Target, the bacterial disulfide bond reductase DsbH: MKTIISAIMMVMFSMGMNAQNRLENAKKEAMENKELILLSFSGSDWCIPCIKLHKNIIETEDFSKLRSDKIIVYINADFPRNKKNQLSSDIKKENASLADQYNPKGLFPYTLLLDSDGKVVKKWEGLPSENALAFSKEIRDLQQQQTR

Starting nanobody (numbered sequentially along the chain): DVQLVESGGGLVQAGGSLRVSCAASGRTFSDDAMGWFRQAPGKEREFVAAIFWTGGSTYYADSVKGRFTISRDSAKNTVYLQMNSLKPEDTAVYYCAALLYPFRAWLRRPGMYDYWGQGTQVTVSS

Here is the predicted structure of the unmutated complex.
């Protein structure tokens, strides 16, 4: 079976490529733990509303509890532009690939909530209107509705 | 440091052809897109063409599609723009640029490119 041989070869290669595939790792964790995936597209050193989103939501205790309570897996697809902040080649390539798939309009900030299959459950274009508490509560409610 | 150096500009009669080149140094391009932009006097810099370094996918402005061809030579770390059927309105400074995040939505947006060459003048006389 070509699929079995390909899977074995991919496992051998993916010891060096697992860092390139944060979404596939997130899908596995989300399936195992009945989580959702929060995929964020940000420009950490140039996008003012992205910086506000991080300070006002991502860096809060309310949001941190979503991760520690296993409600979401968080992926930050960051696109820094300052030379001193450049990401590794593998992460840059993965972030660009994620954006081609999920952010074809190139919006920043752009935040997506995905199910364990990578299907979009909810999206926020720009800075969310919710504060950290309301944002986090909505995600908890959606996680309960989406998982069994 | 990354440097992009354009060459091959000059004066050419309408209907003629010209090839401009962009030699890159200071990094090995593998995940990047390379673009050509142009700026005529009194106008904003506009997208001309782009190529993904890996895979070789190409993109063109409508105004040049069918007349211009972008290509790359990995061994020379060089990108080319072959310009055929040149018109006076093609007169501009042509800039080479590198996009480190080859995100398709950014290819046509000059503000998203990370490195720029100094430009080469192309003048098309009638």
């Amino acid at each position: 079976m070509k699929t079995i041989i390909s899977a074995i070869m991919m496992v051998m290669f993916s010891m060096g490529m697992n860092a390139q595939n944060r979404l596939e790792n997130a899908k596995k964790e989300a399936m195992e733990n009945k989580e959702l995936i929060l995929l964020s597209f940000s420009g950490s050193d140039w996008c003012i509303p992205c910086i506000k989103l991080h300070k006002n939501i991502i860096e809060t205790e309310d949001f941190s509890k979503l991760r520690s309570d296993k409600i979401i897996v968080y992926i930050n697809a960051d696109f820094p532009r300052n030379k001193k902040n450049q990401l590794s080649s593998d992460i840059k390539k993965e972030n660009a690939s994620l954006a081609d798939q999920y952010n074809p309009k190139g919006l920043f900030p752009y935040t997506l909530l995905l199910d364990s299959d990578g299907k979009v459950v909810k999206k926020w274009e720009g800075l969310p209107s919710e504060n950290a508490l309301a944002f986090s509560k909505e995600i908890r409610d959606l996680q309960q509705q989406q998982t069994r | 440091d990354v440097q992009l150096v354009e060459s091959g500009g000059g004066l050419v009669q309408a209907g003629g052809s010209l090839r401009v080149s962009c030699a890159a140094s200071g990094r090995t391009f593998s995940d990047d897109a390379m673009g050509w932009f142009r700026q005529a006097p009194g106008k904003e810099r506009e997208f001309v063409a782009a190529i993904f370094w890996t895979g070789g996918s190409t993109y063109y402005a409508d105004s040049v599609k069918g007349r211009f061809t972008i290509s790359r030579d990995s061994a020379k770390n060089t990108v080319y723009l072959q310009m055929n059927s040149l018109k006076p309105e093609d007169t501009a400074v042509y800039y080479c640029a590198a996009l480190l995040y080859p995100f398709r939505a950014w290819l046509r947006r000059p503000g998203m490119y990370d490195y720029w060459g100094q430009g080469t003048q192309v003048t098309v006389s009638s």

All structures and binding outcomes here are computed predictions, and none comes from an assay.

## Mutant 1: R104Y

The predicted binding change for R104Y is a large decrease. In the starting nanobody, Arg104 of CDR3 lies against target Asp100, forming a salt bridge and a backbone hydrogen bond. Tyrosine cannot supply the positive charge, which may be why the mutant has no reliably modelled complex.

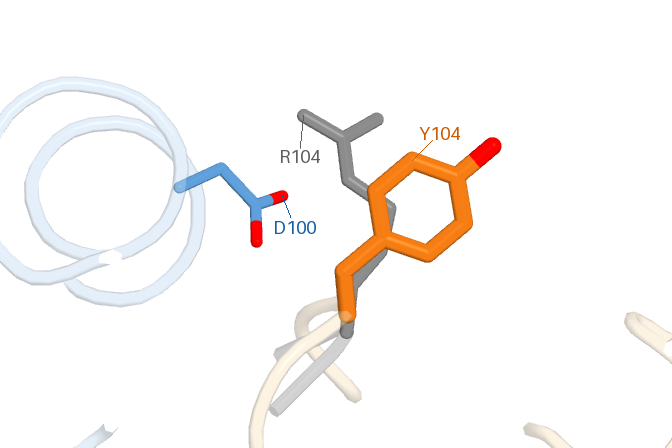
R104Y beside target Asp100, with the old side chain gray, the new one orange and target residues blue. Each close-up shows one of several predicted models, with close polar atoms joined by dashes; the text goes by what most predictions agree on, which may be fewer bonds.

## Mutant 2: M112N

For the M112N mutant, predicted affinity falls sharply relative to the current lead, still the starting design. Met112 in CDR3 hydrogen-bonds to target Arg81 through its backbone. Asparagine could do the same, so that contact does not explain why no convincing pose emerges.

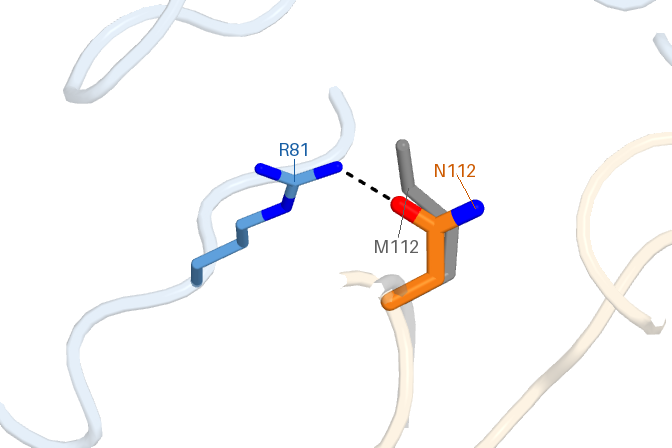
M112N beside target Arg81.

## Mutant 3: L100F, R104G, Y113A

If the binder takes on L100F, R104G and Y113A in CDR3, its engagement is expected to be severely impaired. In the lead, Leu100 grazes target Gln86 and Lys92, the Tyr113 backbone bonds to target Arg81, and Arg104 pairs with target Asp100. The mutant cannot be placed with confidence. Losing the arginine is a plausible cause, though the other substitutions may contribute.

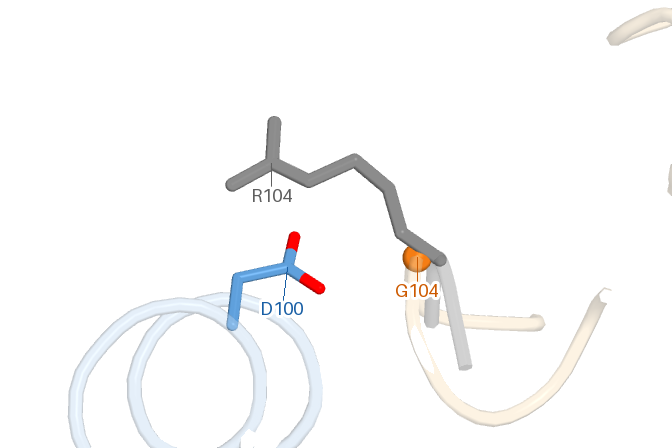
R104G beside target Asp100.

## Mutant 4: Y101N

The predicted binding change for Y101N is an increase. Tyr101 in CDR3 rests against target Phe79 and Lys92. The smaller asparagine keeps the Phe79 contact and hydrogen-bonds to target Gln86 and the Pro80 backbone, suggesting that its amide suits this loop's polar groups. Binder Leu100 also settles against Gln86. This becomes the current lead.

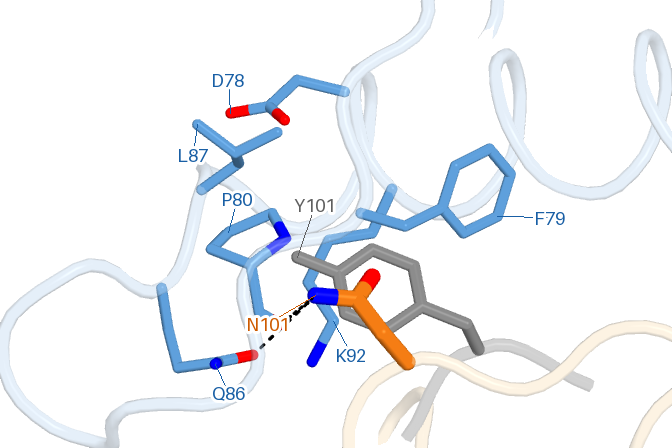
Y101N among target Phe79, Pro80, Gln86 and Lys92.

## Mutant 5: P102E, G111D, M112K

With P102E, G111D and M112K in CDR3, predicted affinity rises sharply. Like the proline before it, Glu102 only brushes the target helix around Ala96. Asp111 loses glycine's backbone bond to target Arg81, while Lys112 keeps methionine's. Binder Phe103 regains contact with target Asp100, but binder Asn101 loses its hydrogen bonds. These contacts do not explain so large a gain, and no single substitution can be credited. All three carry forward.

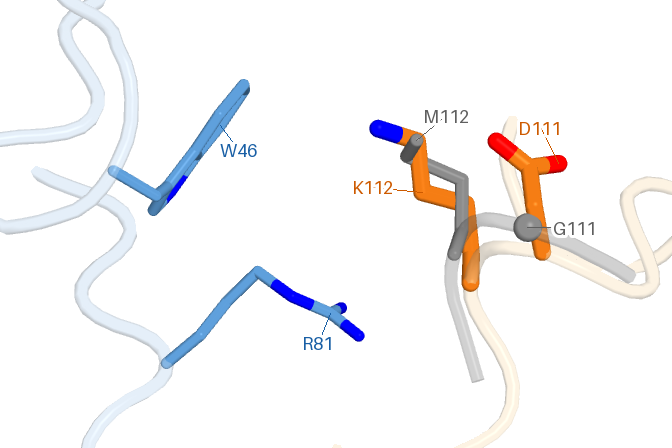
M112K and G111D near target Trp46 and Arg81.

## Mutant 6: K112M

If the binder reverts with K112M, its engagement is expected to be roughly preserved. Either residue bonds to target Arg81 through the backbone. The previous gain therefore probably owes more to P102E, G111D or both. The lead keeps Lys112.

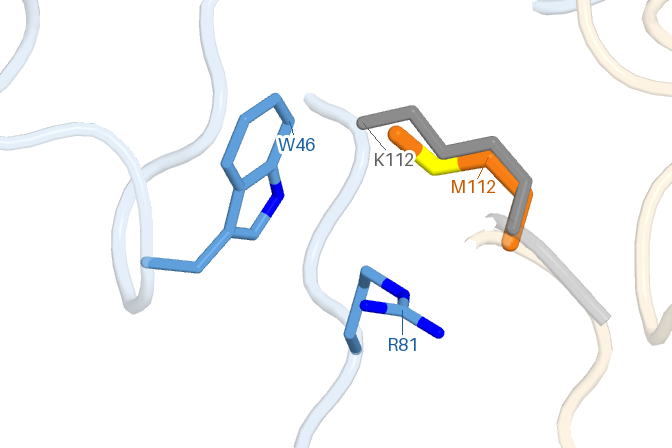
K112M near target Trp46 and Arg81.

## Mutant 7: D31E, L100P, F103I

The predicted binding change for D31E, L100P and F103I is a decrease. In CDR1, Glu31 keeps the hydrogen bond to target Ser89 but loses the salt bridge to target Lys93. Pro100 gains a backbone bond to target Lys92, while Ile103 misses target Gly106 and Phe108, which phenylalanine reached. The binder shifts and its Arg104 salt bridge breaks, so the blame is hard to assign.

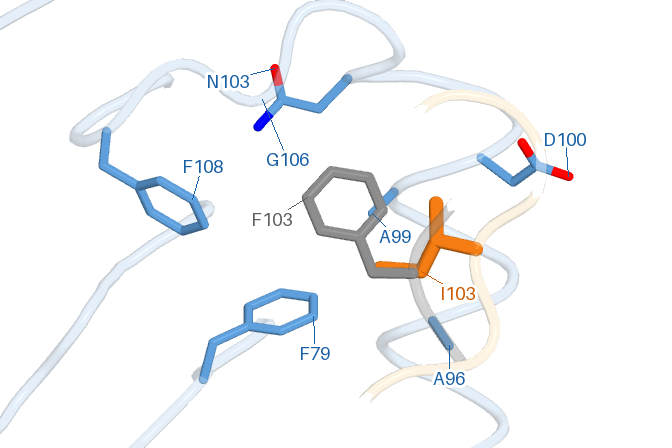
F103I among target Phe79, Ala96, Ala99, Asp100, Gly106 and Phe108.

## Mutant 8: K112D

For K112D, predicted affinity falls steeply. Lys112 offers a backbone bond to target Arg81, and aspartate might seem a natural partner for that arginine, yet no dependable pose results. Since asparagine also fared poorly and methionine is tolerated, the position may prefer a long, partly aliphatic side chain.

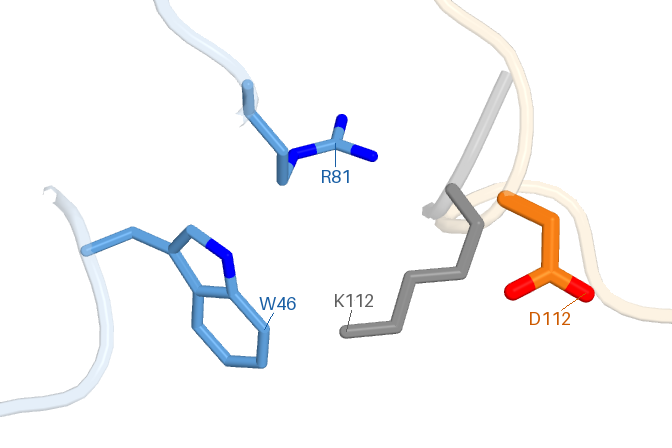
K112D overlaid on the lead's pose, near target Trp46 and Arg81.

## Mutant 9: D31P

If the binder takes on D31P, its engagement is predicted to be badly impaired. Asp31 in CDR1 sits against a target helix, hydrogen-bonding to its Ser89 and pairing with its Lys93. Proline's side chain can do neither and also constrains the backbone, which could explain the lack of a credible complex.

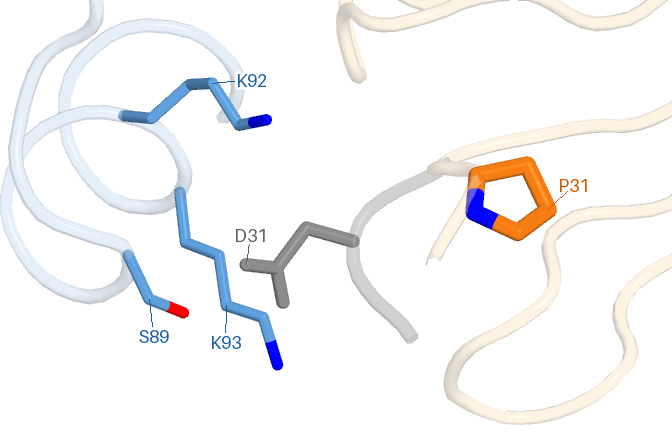
D31P overlaid on the lead's pose, near target Ser89, Lys92 and Lys93.

## Mutant 10: N101Y, E102K, K112E

The computed binding change for N101Y, E102K and K112E is a large decrease. The contacts alone would suggest otherwise: Tyr101 adds contact with target Lys92 and a bond to the target Pro80 backbone, and Glu112 trades a backbone bond for a salt bridge with target Arg81. Position 102 stays at the fringe of the interface. Either charge reversal could be costly, but neither is isolated.

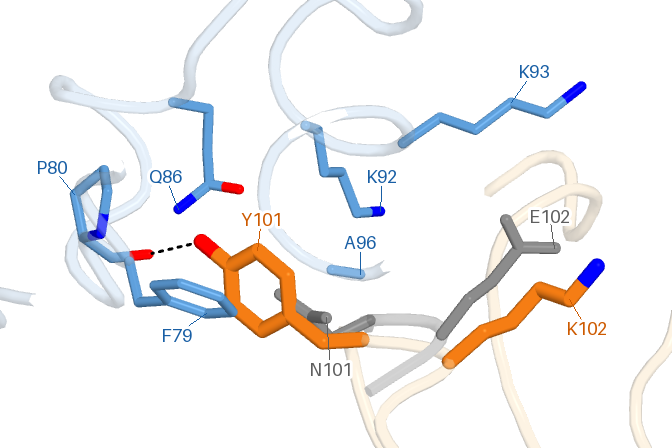
N101Y and E102K near target Phe79, Pro80, Lys92, Lys93 and Ala96.

## Mutant 11: D114W

For D114W, predicted affinity falls. Asp114 in CDR3 forms a salt bridge with target Arg81. Tryptophan instead leans on that arginine and hydrogen-bonds to target Asn82, while binder Lys112 loses its backbone bond. The added surface apparently does not repay the lost polar interactions.

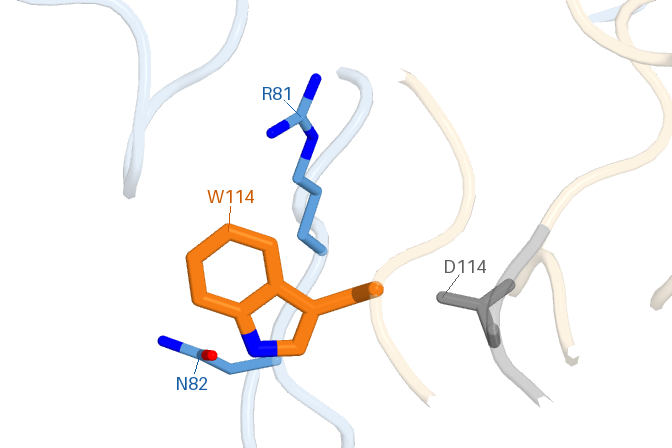
D114W beside target Arg81 and Asn82.

## Mutant 12: F103L

With F103L, the binder's engagement is expected to be greatly impaired. Phe103 spans target Phe79, Ala99, Asp100, Gly106 and Phe108, whereas leucine reaches only the phenylalanines. Binder Arg104 also loses its backbone bond, and binder Trp106 parts from target Phe79. Hydrophobicity alone seems insufficient in a pocket that suits a broad, flat ring.

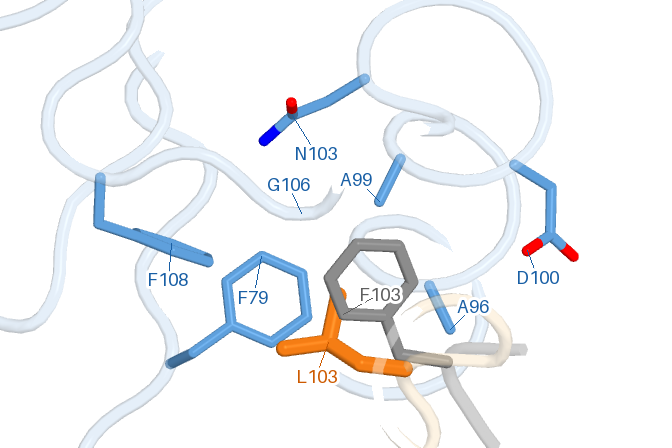
F103L among target Phe79, Ala99, Asp100, Gly106 and Phe108.

## Mutant 13: R104Y

The predicted binding change for R104Y, now on the current lead, is again a large decrease. The arginine's salt bridge to target Asp100 cannot form, and no trustworthy pose is found. The gains elsewhere in CDR3 do not appear to make this charge dispensable.

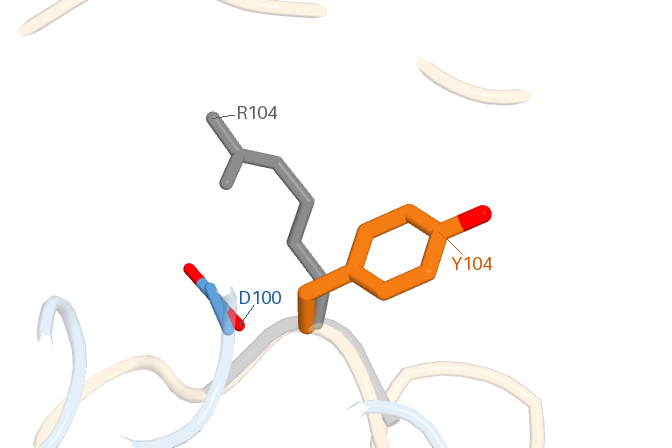
R104Y overlaid on the lead's pose, beside target Asp100.

## Mutant 14: N101Y

For N101Y alone, predicted affinity rises. Asn101 now contacts only target Phe79, while tyrosine covers target Phe79, Pro80 and Lys92 and hydrogen-bonds to the Pro80 backbone. This becomes the current lead.

The starting tyrosine lacked that hydrogen bond, so the changed loop around it may explain why the opposite substitution helped earlier. The result also points to the charge reversals as the trouble in mutant 10.

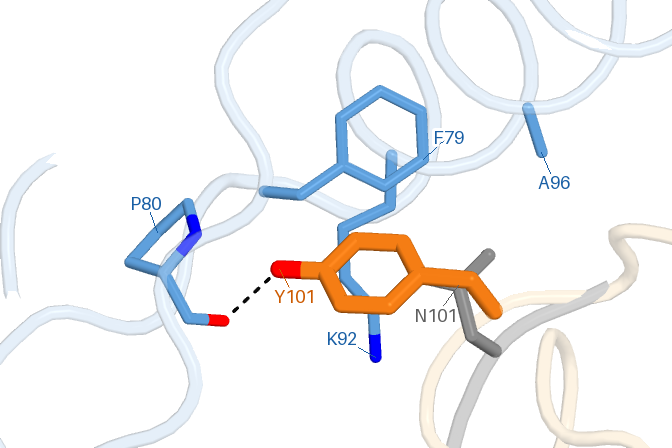
N101Y among target Phe79, Pro80, Lys92 and Ala96.

## Mutant 15: T54S, E102G, K112E

If the binder takes on T54S, E102G and K112E, its engagement is predicted to suffer heavily. Position 54 in CDR2 loses its faint contact with target Lys93, and Gly102 only skims target Ala96. Glu112 again swaps the backbone bond for a salt bridge to target Arg81, while binder Asp31 lets go of target Ser89. Glycine may loosen CDR3, but the effects cannot be separated.

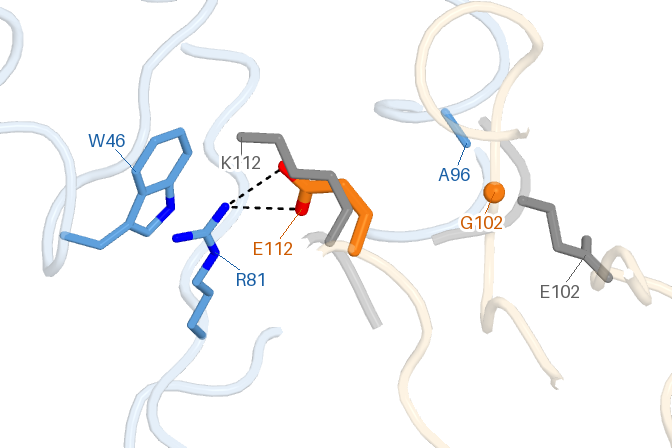
K112E and E102G near target Trp46, Arg81 and Ala96.

## Mutant 16: F52Y, E102P, K112M

The modelled binding change for F52Y, E102P and K112M is a large decrease. Positions 52, in CDR2, and 102 remain marginal contacts, and Met112 keeps the backbone bond to target Arg81. However, binder Tyr101 loses its bond to target Pro80. Because K112M was neutral earlier, suspicion falls on E102P or F52Y.

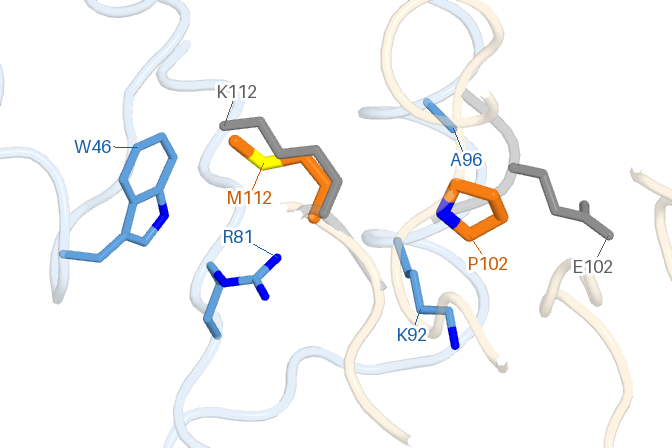
K112M and E102P near target Trp46, Arg81, Lys92 and Ala96.

## Mutant 17: Y101F, E102D, D114V

For Y101F, E102D and D114V together, predicted affinity drops sharply. Lacking the hydroxyl, Phe101 makes no bond to target Pro80, and Val114 cannot form the salt bridge to target Arg81. Asp102 is as peripheral as glutamate was. The lost polar interactions plausibly share the blame.

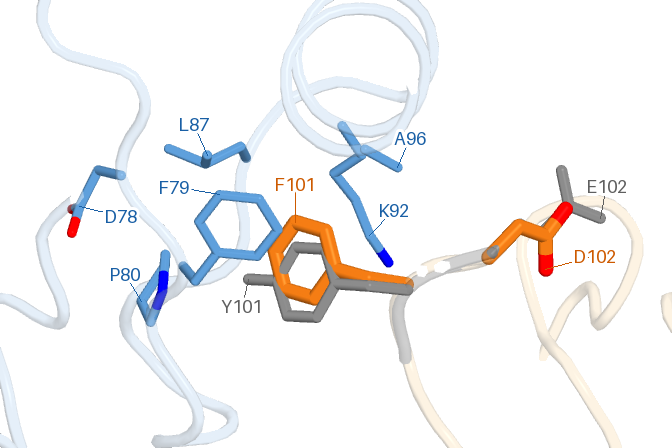
Y101F and E102D near target Phe79, Pro80, Lys92 and Ala96.

## Mutant 18: F103P

If the binder takes on F103P, its engagement is expected to be severely impaired. Proline meets only target Ala96, giving up the ring's contacts from target Ala99 to Phe108. The binder repositions, its Arg104 loses the salt bridge, and its Trp106 leaves target Trp46. The ring probably helps hold the surrounding loop in place.

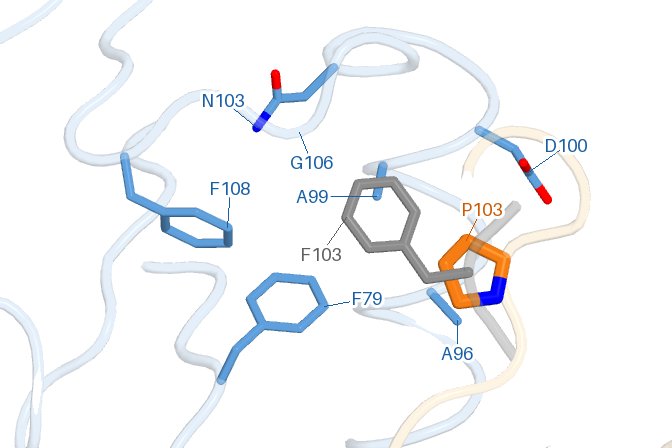
F103P among target Ala96, Ala99, Asp100, Gly106 and Phe108.

## The overall lead and what DsbH favors

The best design is mutant 14, predicted to bind far better than the start. It carries P102E, G111D and M112K, with position 101 back at tyrosine.

Final sequence: DVQLVESGGGLVQAGGSLRVSCAASGRTFSDDAMGWFRQAPGKEREFVAAIFWTGGSTYYADSVKGRFTISRDSAKNTVYLQMNSLKPEDTAVYYCAALLYEFRAWLRRPDKYDYWGQGTQVTVSS

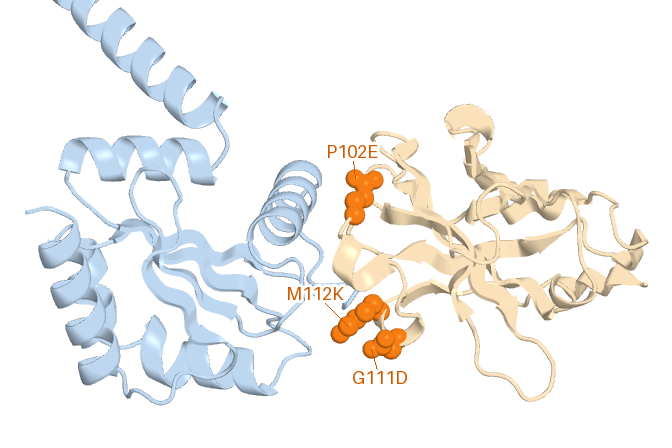
The final complex, with the target pale blue, the binder pale orange and the side chains changed by P102E, G111D and M112K as orange spheres.

The predictions favor an aromatic CDR3 core. Phe103 fills the pocket lined by target Ala99, Asp100, Gly106 and Phe108, and Tyr101, in the final loop, both covers target Phe79 and bonds to the target Pro80 backbone. Trp106, never varied, lies against target Trp46, Phe79 and Phe108.

Around that core they favor complementary charges: binder Arg104 for target Asp100, binder Asp114 for target Arg81, and binder Asp31 for target Lys93. Binder position 112 does best with lysine or methionine. Glu102 and Asp111 are worth keeping together in the binder, though their separate roles are unresolved.

The predictions disfavor nonaromatic residues at binder position 103, removing those salt bridges, proline at 31, and short polar residues at 112. Glutamate at 112 appears only in combinations predicted to bind far worse, despite pairing with target Arg81, so a new contact alone is weak grounds for keeping a substitution.